# A nanobody on the surface of ribosomal protein uS15

The nanobody covered a mostly helical surface of uS15, a small ribosomal subunit protein from Pseudomonadota. The patch comprised a helix near the N terminus, the loop after it, and neighboring parts of a second helix and the C-terminal region.

Target sequence: MSLSTEKKAAIVAEFGRDAKDTGSSEVQIALLTAQINHLQAHFAEHKKDHHGRRGLLRMVSRRRKLLDYLKRTDLALYQSTIARLGLRR

Starting nanobody: EVQLVESGGGLVQPGGSLTLSCAASGFTVSRLFMAWYRQAPGKKRELVAGINSLGRIIYMDSVKGRFTISRDNAKNSVYLQMNSLRAEDTAVYYCAAFRFTGIEILEYWGQGTLVTVSS

Predicted starting complex, target first:
Amino acid sequence: MSLSTEKKAAIVAEFGRDAKDTGSSEVQIALLTAQINHLQAHFAEHKKDHHGRRGLLRMVSRRRKLLDYLKRTDLALYQSTIARLGLRR
Amino acid sequence: EVQLVESGGGLVQPGGSLTLSCAASGFTVSRLFMAWYRQAPGKKRELVAGINSLGRIIYMDSVKGRFTISRDNAKNSVYLQMNSLRAEDTAVYYCAAFRFTGIEILEYWGQGTLVTVSS
């Protein structure tokens, strides 16, 4: 598991346009980033969890696709999103 | 050390009003996502209102128009003005702060303050 209900709501409220904006690219990127960081810490402690590693790789790929889309459709929001999440190009 | 201290809870009749206060120390309220959550008996804790790090104010639908969140940077405090209170607003209300560091999301919680709306 992953993010608490409280933490997910905070991410949606921080990055979204309203409290229910779960579908926007910047919110999905933020949720994936939090999940990826959580799972990376998990694998540092549970090196033999190969099933979870496949899930991590899918999330990283999905985030890249969303970032590429956001960059093409709203550069200013892309730049704000990567800065606030500590992401590099 | 980060601390959040809520106050202002109590017993109130339906239709009444209360103001909740959250005094913060160890950080500046204007730089973080500051929020009020509530937890009714037997329910999960849910976001009620917040001021995100960009200053955008967010409310859950059931409190919109009745509750107002505000921030006083000089007092390093956040408030929740609750008007037209209903029985379903009965809950423990928590002040929370979230810091998005890029690597992890740090969360800080107050002790909670009980609000009871009853005849």

Residues are numbered sequentially along each chain, without an antibody numbering scheme. The binder's three variable loops, CDR1 to CDR3, gathered around target A10 to F15, while its framework reached target E6, A9 and K20. Each step altered the best design so far, the incumbent, and was compared with it. All structures and binding effects here are computed estimates that only experiments could confirm.

## The first helix and the CDR3 tip

Step 1 combined F33S/F100L. In CDR1, F33 had rested on target A10 and A13, while F100 in CDR3 had covered target A10, I11, E14 and F15. The pair ranked far lower and was dropped. No reliable bound arrangement emerged. Loss of nonpolar coverage was a plausible cause, but neither substitution could be blamed alone.

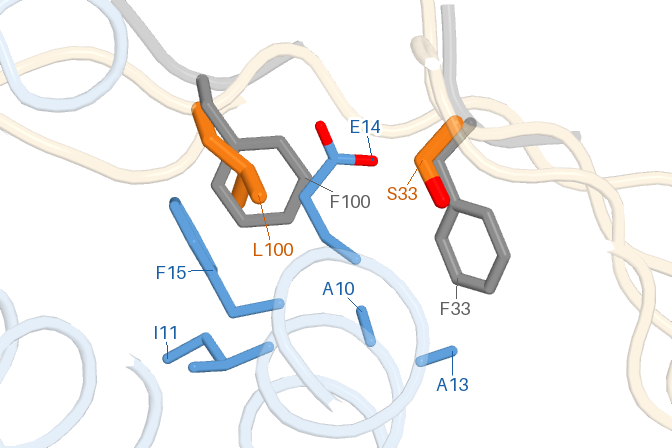
F33S/F100L beside target A10, I11, A13, E14 and F15, with old side chains gray, new ones orange and target residues blue. Here and below, any dashes link polar atoms that lie close in one sampled model; the text counts only contacts that most of the models share.

Step 2 made G102P in CDR3, where the glycine backbone had hydrogen-bonded to target N37. It ranked higher and became the incumbent. Proline kept that bond and touched target G86, although bonds from binder N52 to target A13 and binder I103 to target N37 disappeared. Replacing flexible glycine may have steadied the loop while adding some packing.

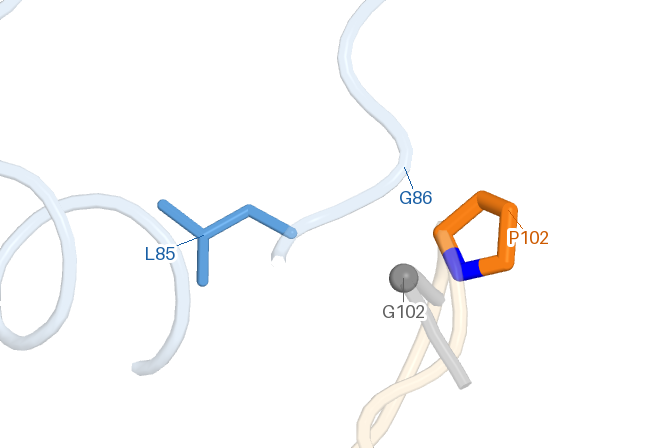
G102P near target L85 and G86.

## CDR2 around target E14 and R84

Step 3 introduced S53T at a serine that had hydrogen-bonded to target E14 through both backbone and side chain. The substitution was expected to help and was carried forward. Threonine preserved the bonding and also packed against that glutamate, probably because it offers a methyl group alongside the hydroxyl.

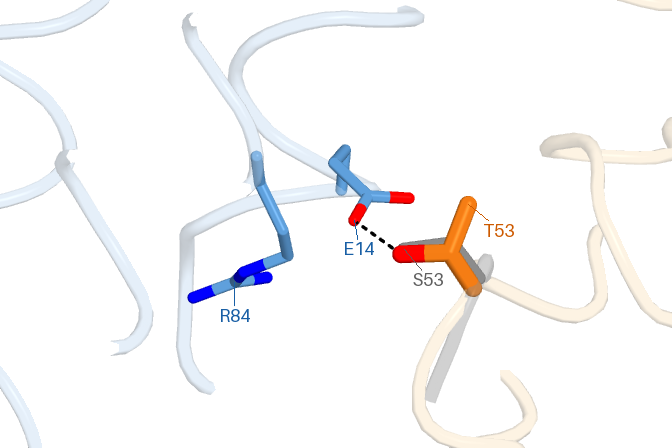
S53T with target E14 and R84.

In step 4, N52R replaced an asparagine that lay against target E14 and bonded to its backbone. This ranked far worse. Arginine still touched E14 but bonded instead to the target backbone at A13 and G16, and binder L54 lost target R84. The long side chain may have pushed CDR2 out of position.

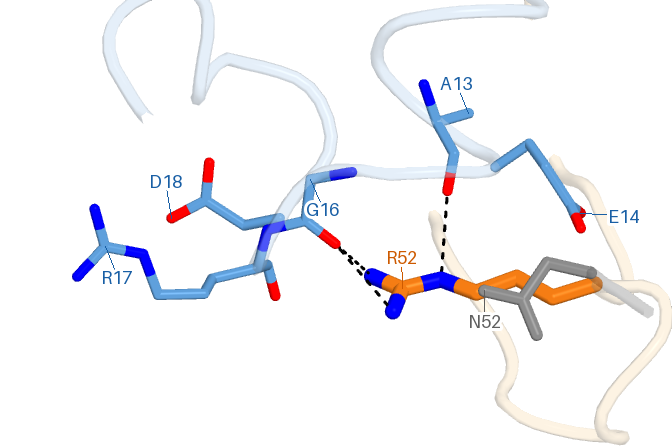
N52R among target A13, E14, G16, R17 and D18.

Binder L54 leaned on target R84, and step 5 changed it with L54F. The variant ranked lower. Phenylalanine kept the same partner, while binder N52 gained a bond to target A13 and binder R56 gained packing on target R17. These contacts did not explain the decline.

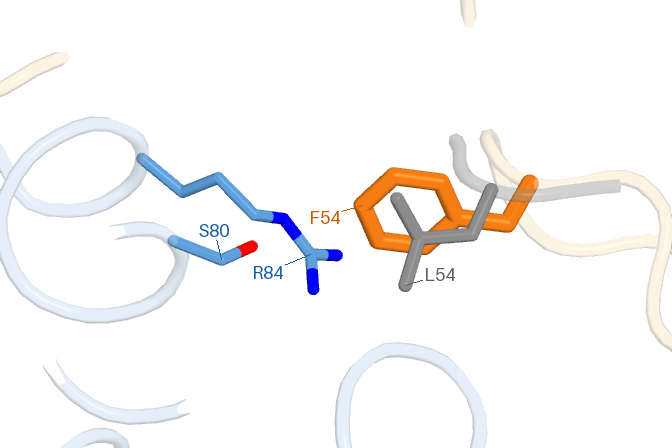
L54F beside target S80 and R84.

## Along CDR3

Step 6 tried F98R at a ring that had sat on target A10. It was expected to hurt greatly. Arginine retained that contact, bonded to the alanine's backbone and formed a salt bridge with target E14. However, binder F33 and F100 shifted their contacts, and binder Y37 lost its hold on target E6. Accommodating the charge apparently cost more than the salt bridge returned.

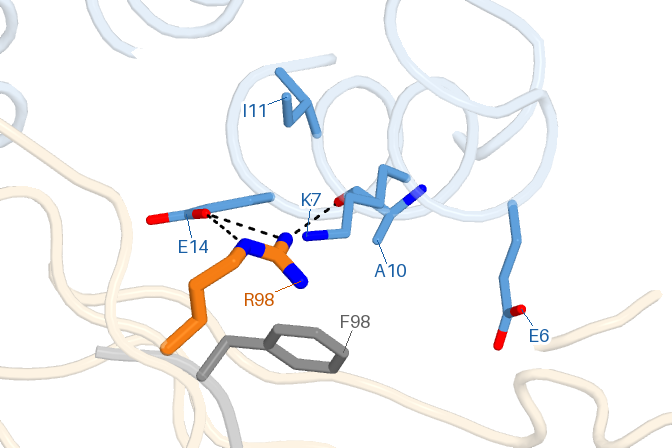
F98R with target E6, K7, A10, I11 and E14.

Step 7, T101D, changed a threonine that only grazed target L85. The design ranked worse. Aspartate found no lasting partner on the target, so the contacts offered little explanation, though an effect of charge or loop shape was possible.

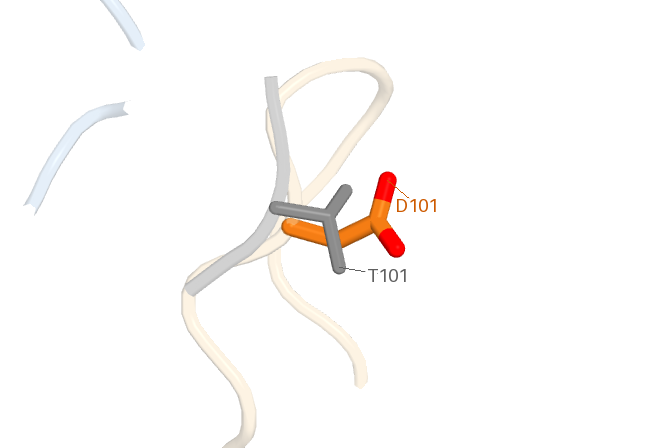
T101D, with no target residue close enough to be drawn.

Binder I103 only brushed target N37 before step 8 made I103S. The ranking was essentially unchanged, and the incumbent stayed. Serine's backbone hydrogen-bonded to that asparagine, and the large nonpolar side chain appeared dispensable.

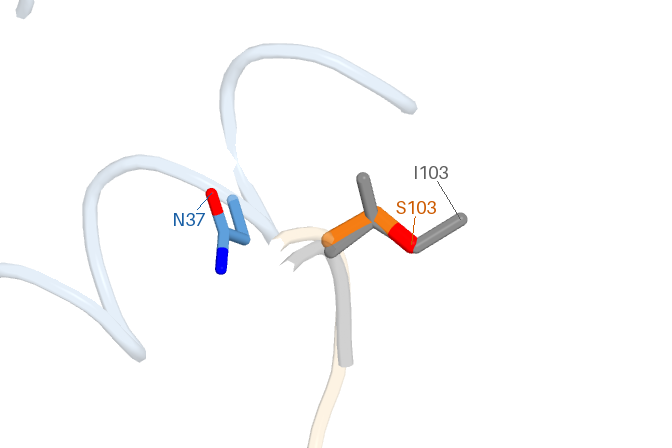
I103S next to target N37.

In step 9, E107S shortened a glutamate that rested against target K7. This ranked about level and was not kept. Serine hardly reached the lysine. The starting design's salt bridge here was already absent in the incumbent, so there may have been little to lose.

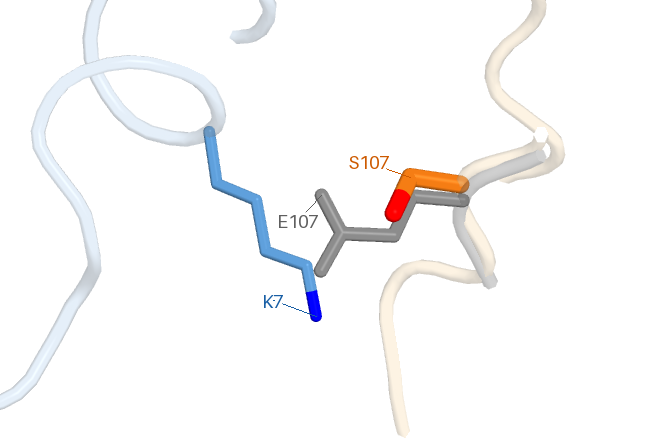
E107S next to target K7.

## CDR2 and CDR3 on either side of the helix

Step 10 placed a ring in CDR2 with N52H, removing the asparagine that touched target E14 and bonded to its backbone. It ranked far lower, and the complex could not be modelled with confidence. Together with the arginine result, this suggested a tight site suited to a compact hydrogen-bonding group.

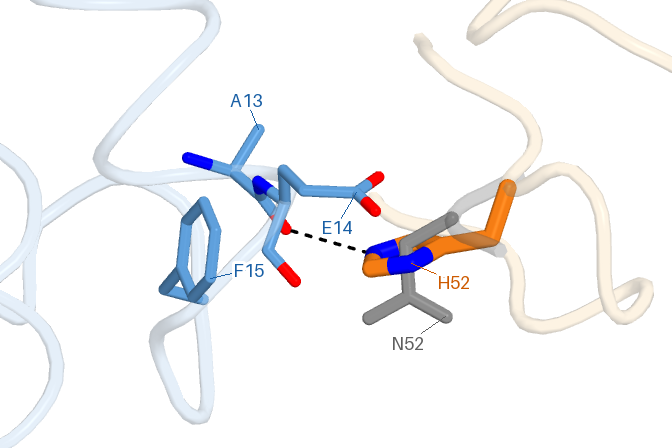
N52H near target A13, E14 and F15.

Step 11 paired L54V/I105L. Binder L54 had contacted target R84, while I105 had packed against target I11 and made a backbone hydrogen bond to target K7. The pair ranked about the same and was set aside. Those contacts survived, L105 added packing on target K7, and binder N52 bonded to target A13. Both sites seemed to accept similar aliphatic side chains.

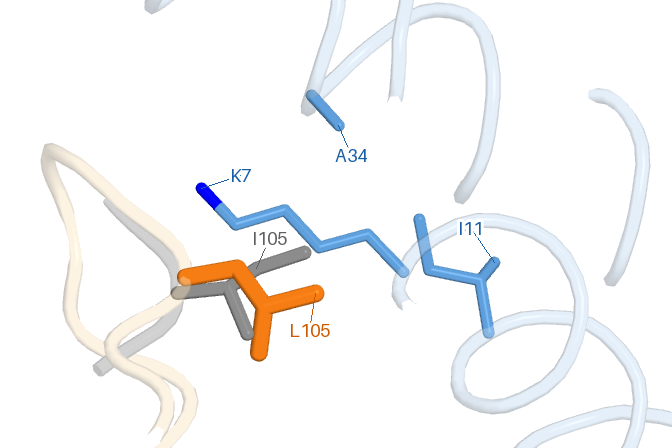
The I105L substitution with target K7, I11 and A34.

Step 12 applied P102S to the proline that touched target G86 and bonded through its backbone to target N37. With no real change in rank, proline remained. Serine made the same contacts, suggesting that the earlier gain over glycine did not require proline's ring.

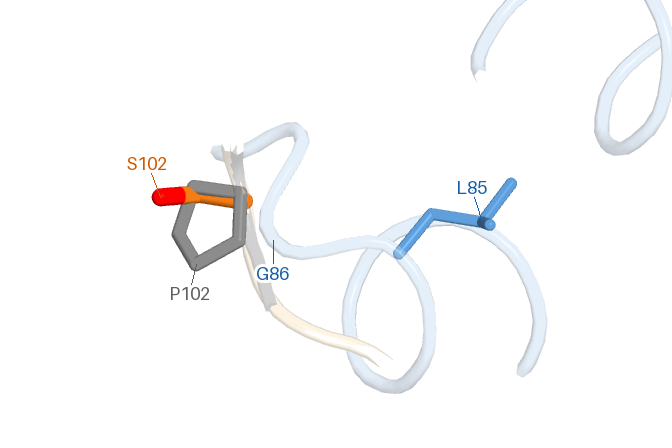
P102S near target L85 and G86.

Binder F100 lay across target I11, E14 and F15 when step 13 introduced F100D. The result ranked far worse. Aspartate turned to target K7 and A34, forming a salt bridge with the lysine, while binder T53 lost its contacts with target E14. A small charged group was probably a poor replacement for a ring covering a largely nonpolar patch.

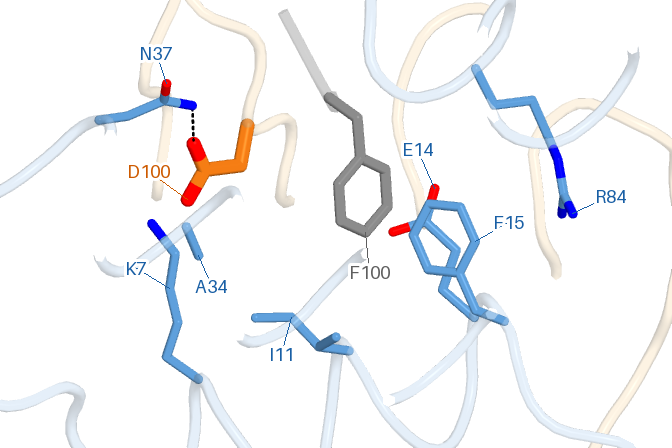
F100D among target K7, I11, E14, F15 and A34.

## The first helix and its adjoining loop

Step 14 made I58W in CDR2, where isoleucine had nestled against target A13, D18 and A19. The substitution was expected to hurt. Tryptophan retained the loop residues but lost A13, perhaps because its broad ring could not fit the corner between helix and loop.

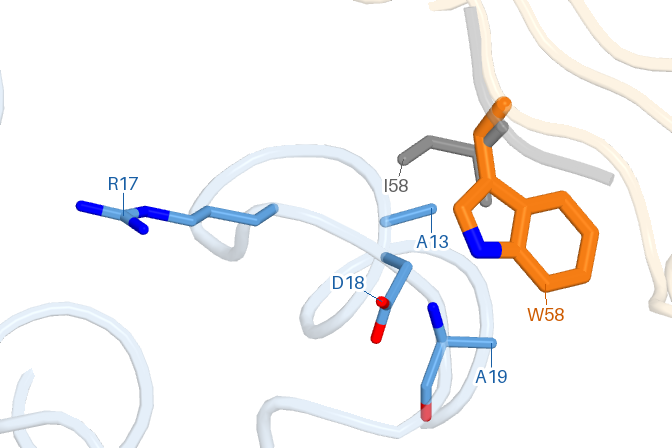
I58W beside target A13, R17, D18 and A19.

Step 15 tested I105L alone, at the CDR3 residue that touched target I11 and bonded through its backbone to target K7. It ranked alongside the incumbent, which was retained. Leucine again kept both interactions and added packing on the lysine, with no evident benefit to predicted binding.

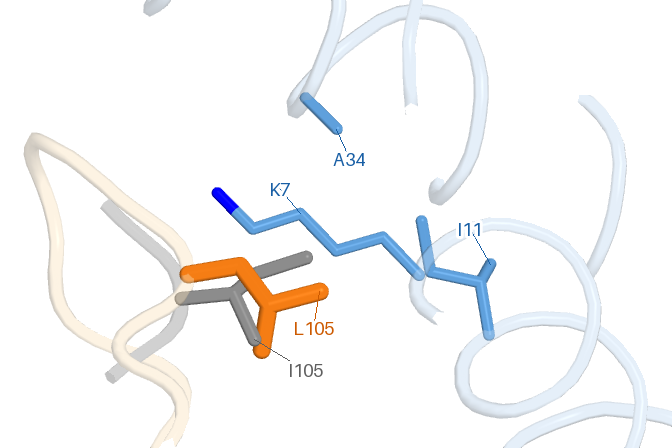
I105L with target K7, I11 and A34.

In step 16, F33N replaced the CDR1 ring lying over target A10 and A13. This design ranked lower. Asparagine hydrogen-bonded to target E14 but left both alanines, and binder R45 stopped packing against target E6. The new polar bond probably could not make up for uncovering the alanine methyl groups.

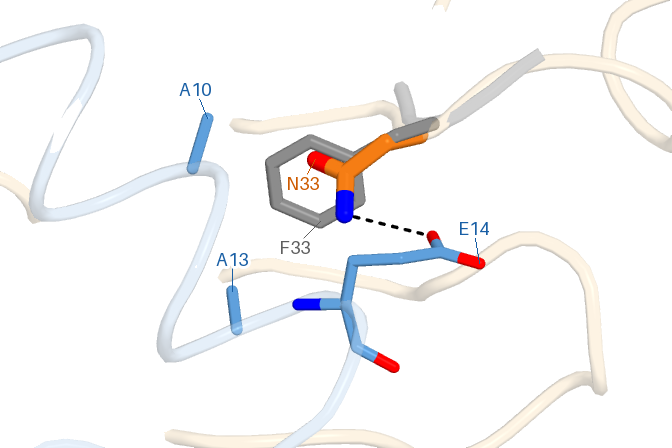
F33N near target A10, A13 and E14.

Step 17, F100I, put a branched side chain where the CDR3 ring had spanned target I11, E14 and F15. It ranked far lower. Isoleucine reached E14 and F15 but missed I11, although binder N52 gained a bond to target A13. Nonpolar character alone seemed insufficient without phenylalanine's reach and flat shape.

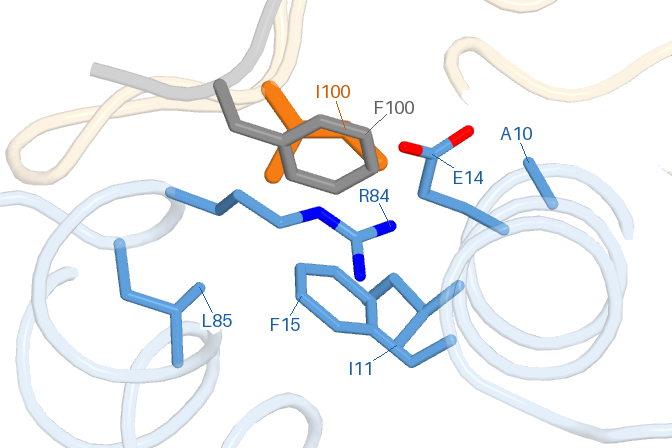
F100I among target A10, I11, E14, F15, R84 and L85.

Step 18 joined F33L/R56K. Binder F33 had covered target A10 and A13, and R56 in CDR2 had bonded to the backbone of target G16. The pair ranked better and became the incumbent. Leucine kept both alanines covered, while lysine lay against target R17 and bonded to its backbone. A better fit at either site could have contributed, since neither substitution was tested alone.

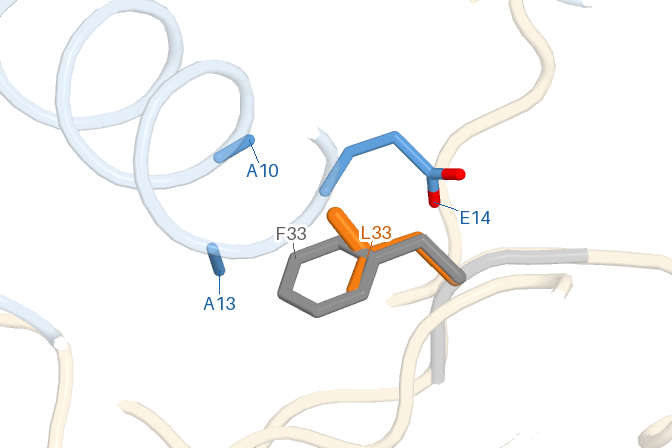
The F33L substitution beside target A10, A13 and E14.

## The CDR3 tip at target N37

Step 19 made P102A, at a proline whose backbone still bonded to target N37. The rank hardly moved, and proline was kept. Alanine preserved the bond and touched target G86. As with serine, the tolerance probably reflected an interaction made through the backbone.

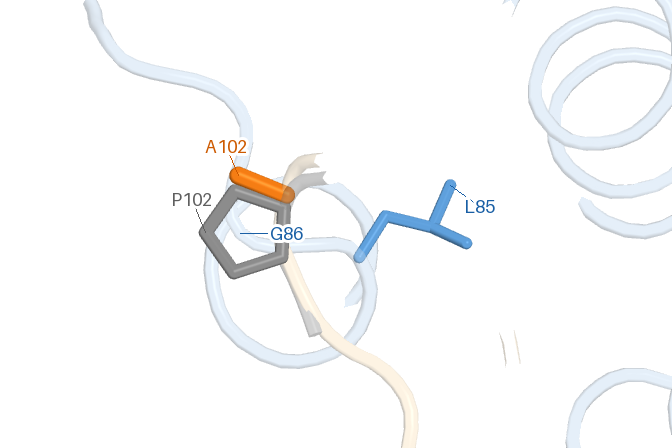
P102A near target L85 and G86.

## The interface as a whole

The best design overall came from step 18 and carried F33L/S53T/R56K/G102P. It ranked far higher than the start, and its interface was predicted with confidence.

Final nanobody: EVQLVESGGGLVQPGGSLTLSCAASGFTVSRLLMAWYRQAPGKKRELVAGINTLGKIIYMDSVKGRFTISRDNAKNSVYLQMNSLRAEDTAVYYCAAFRFTPIEILEYWGQGTLVTVSS

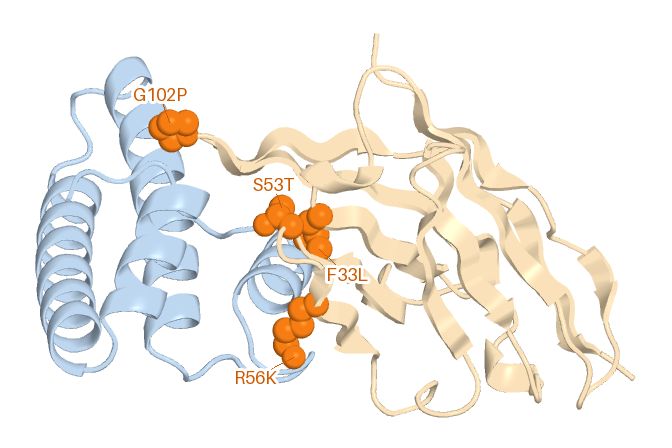
The final complex, with the target pale blue, the binder pale orange and the side chains of F33L/S53T/R56K/G102P as orange spheres.

The predictions favored nonpolar coverage of the target's first helix: phenylalanine at binder position 100 over target I11, E14 and F15, phenylalanine at 98 over target A10, and leucine or phenylalanine at 33 over target A10 and A13. Around target E14 they favored compact hydrogen-bonding residues, binder N52 and T53.

Toward the edges, the preferred binder had a modest aliphatic side chain at 54, isoleucine at 58, and proline, serine or alanine in place of glycine at 102. Lysine at 56 was supported only together with L33. Binder positions 103 and 107 tolerated serine, and 105 tolerated leucine.

The changes predicted to weaken binding were extra bulk at binder 52, 54 or 58, a small polar residue at 33, arginine at 98, aspartate at 101, and loss of the ring at 100. On this surface, the predictions favored preserving the central packing over trading it for a new salt bridge or hydrogen bond.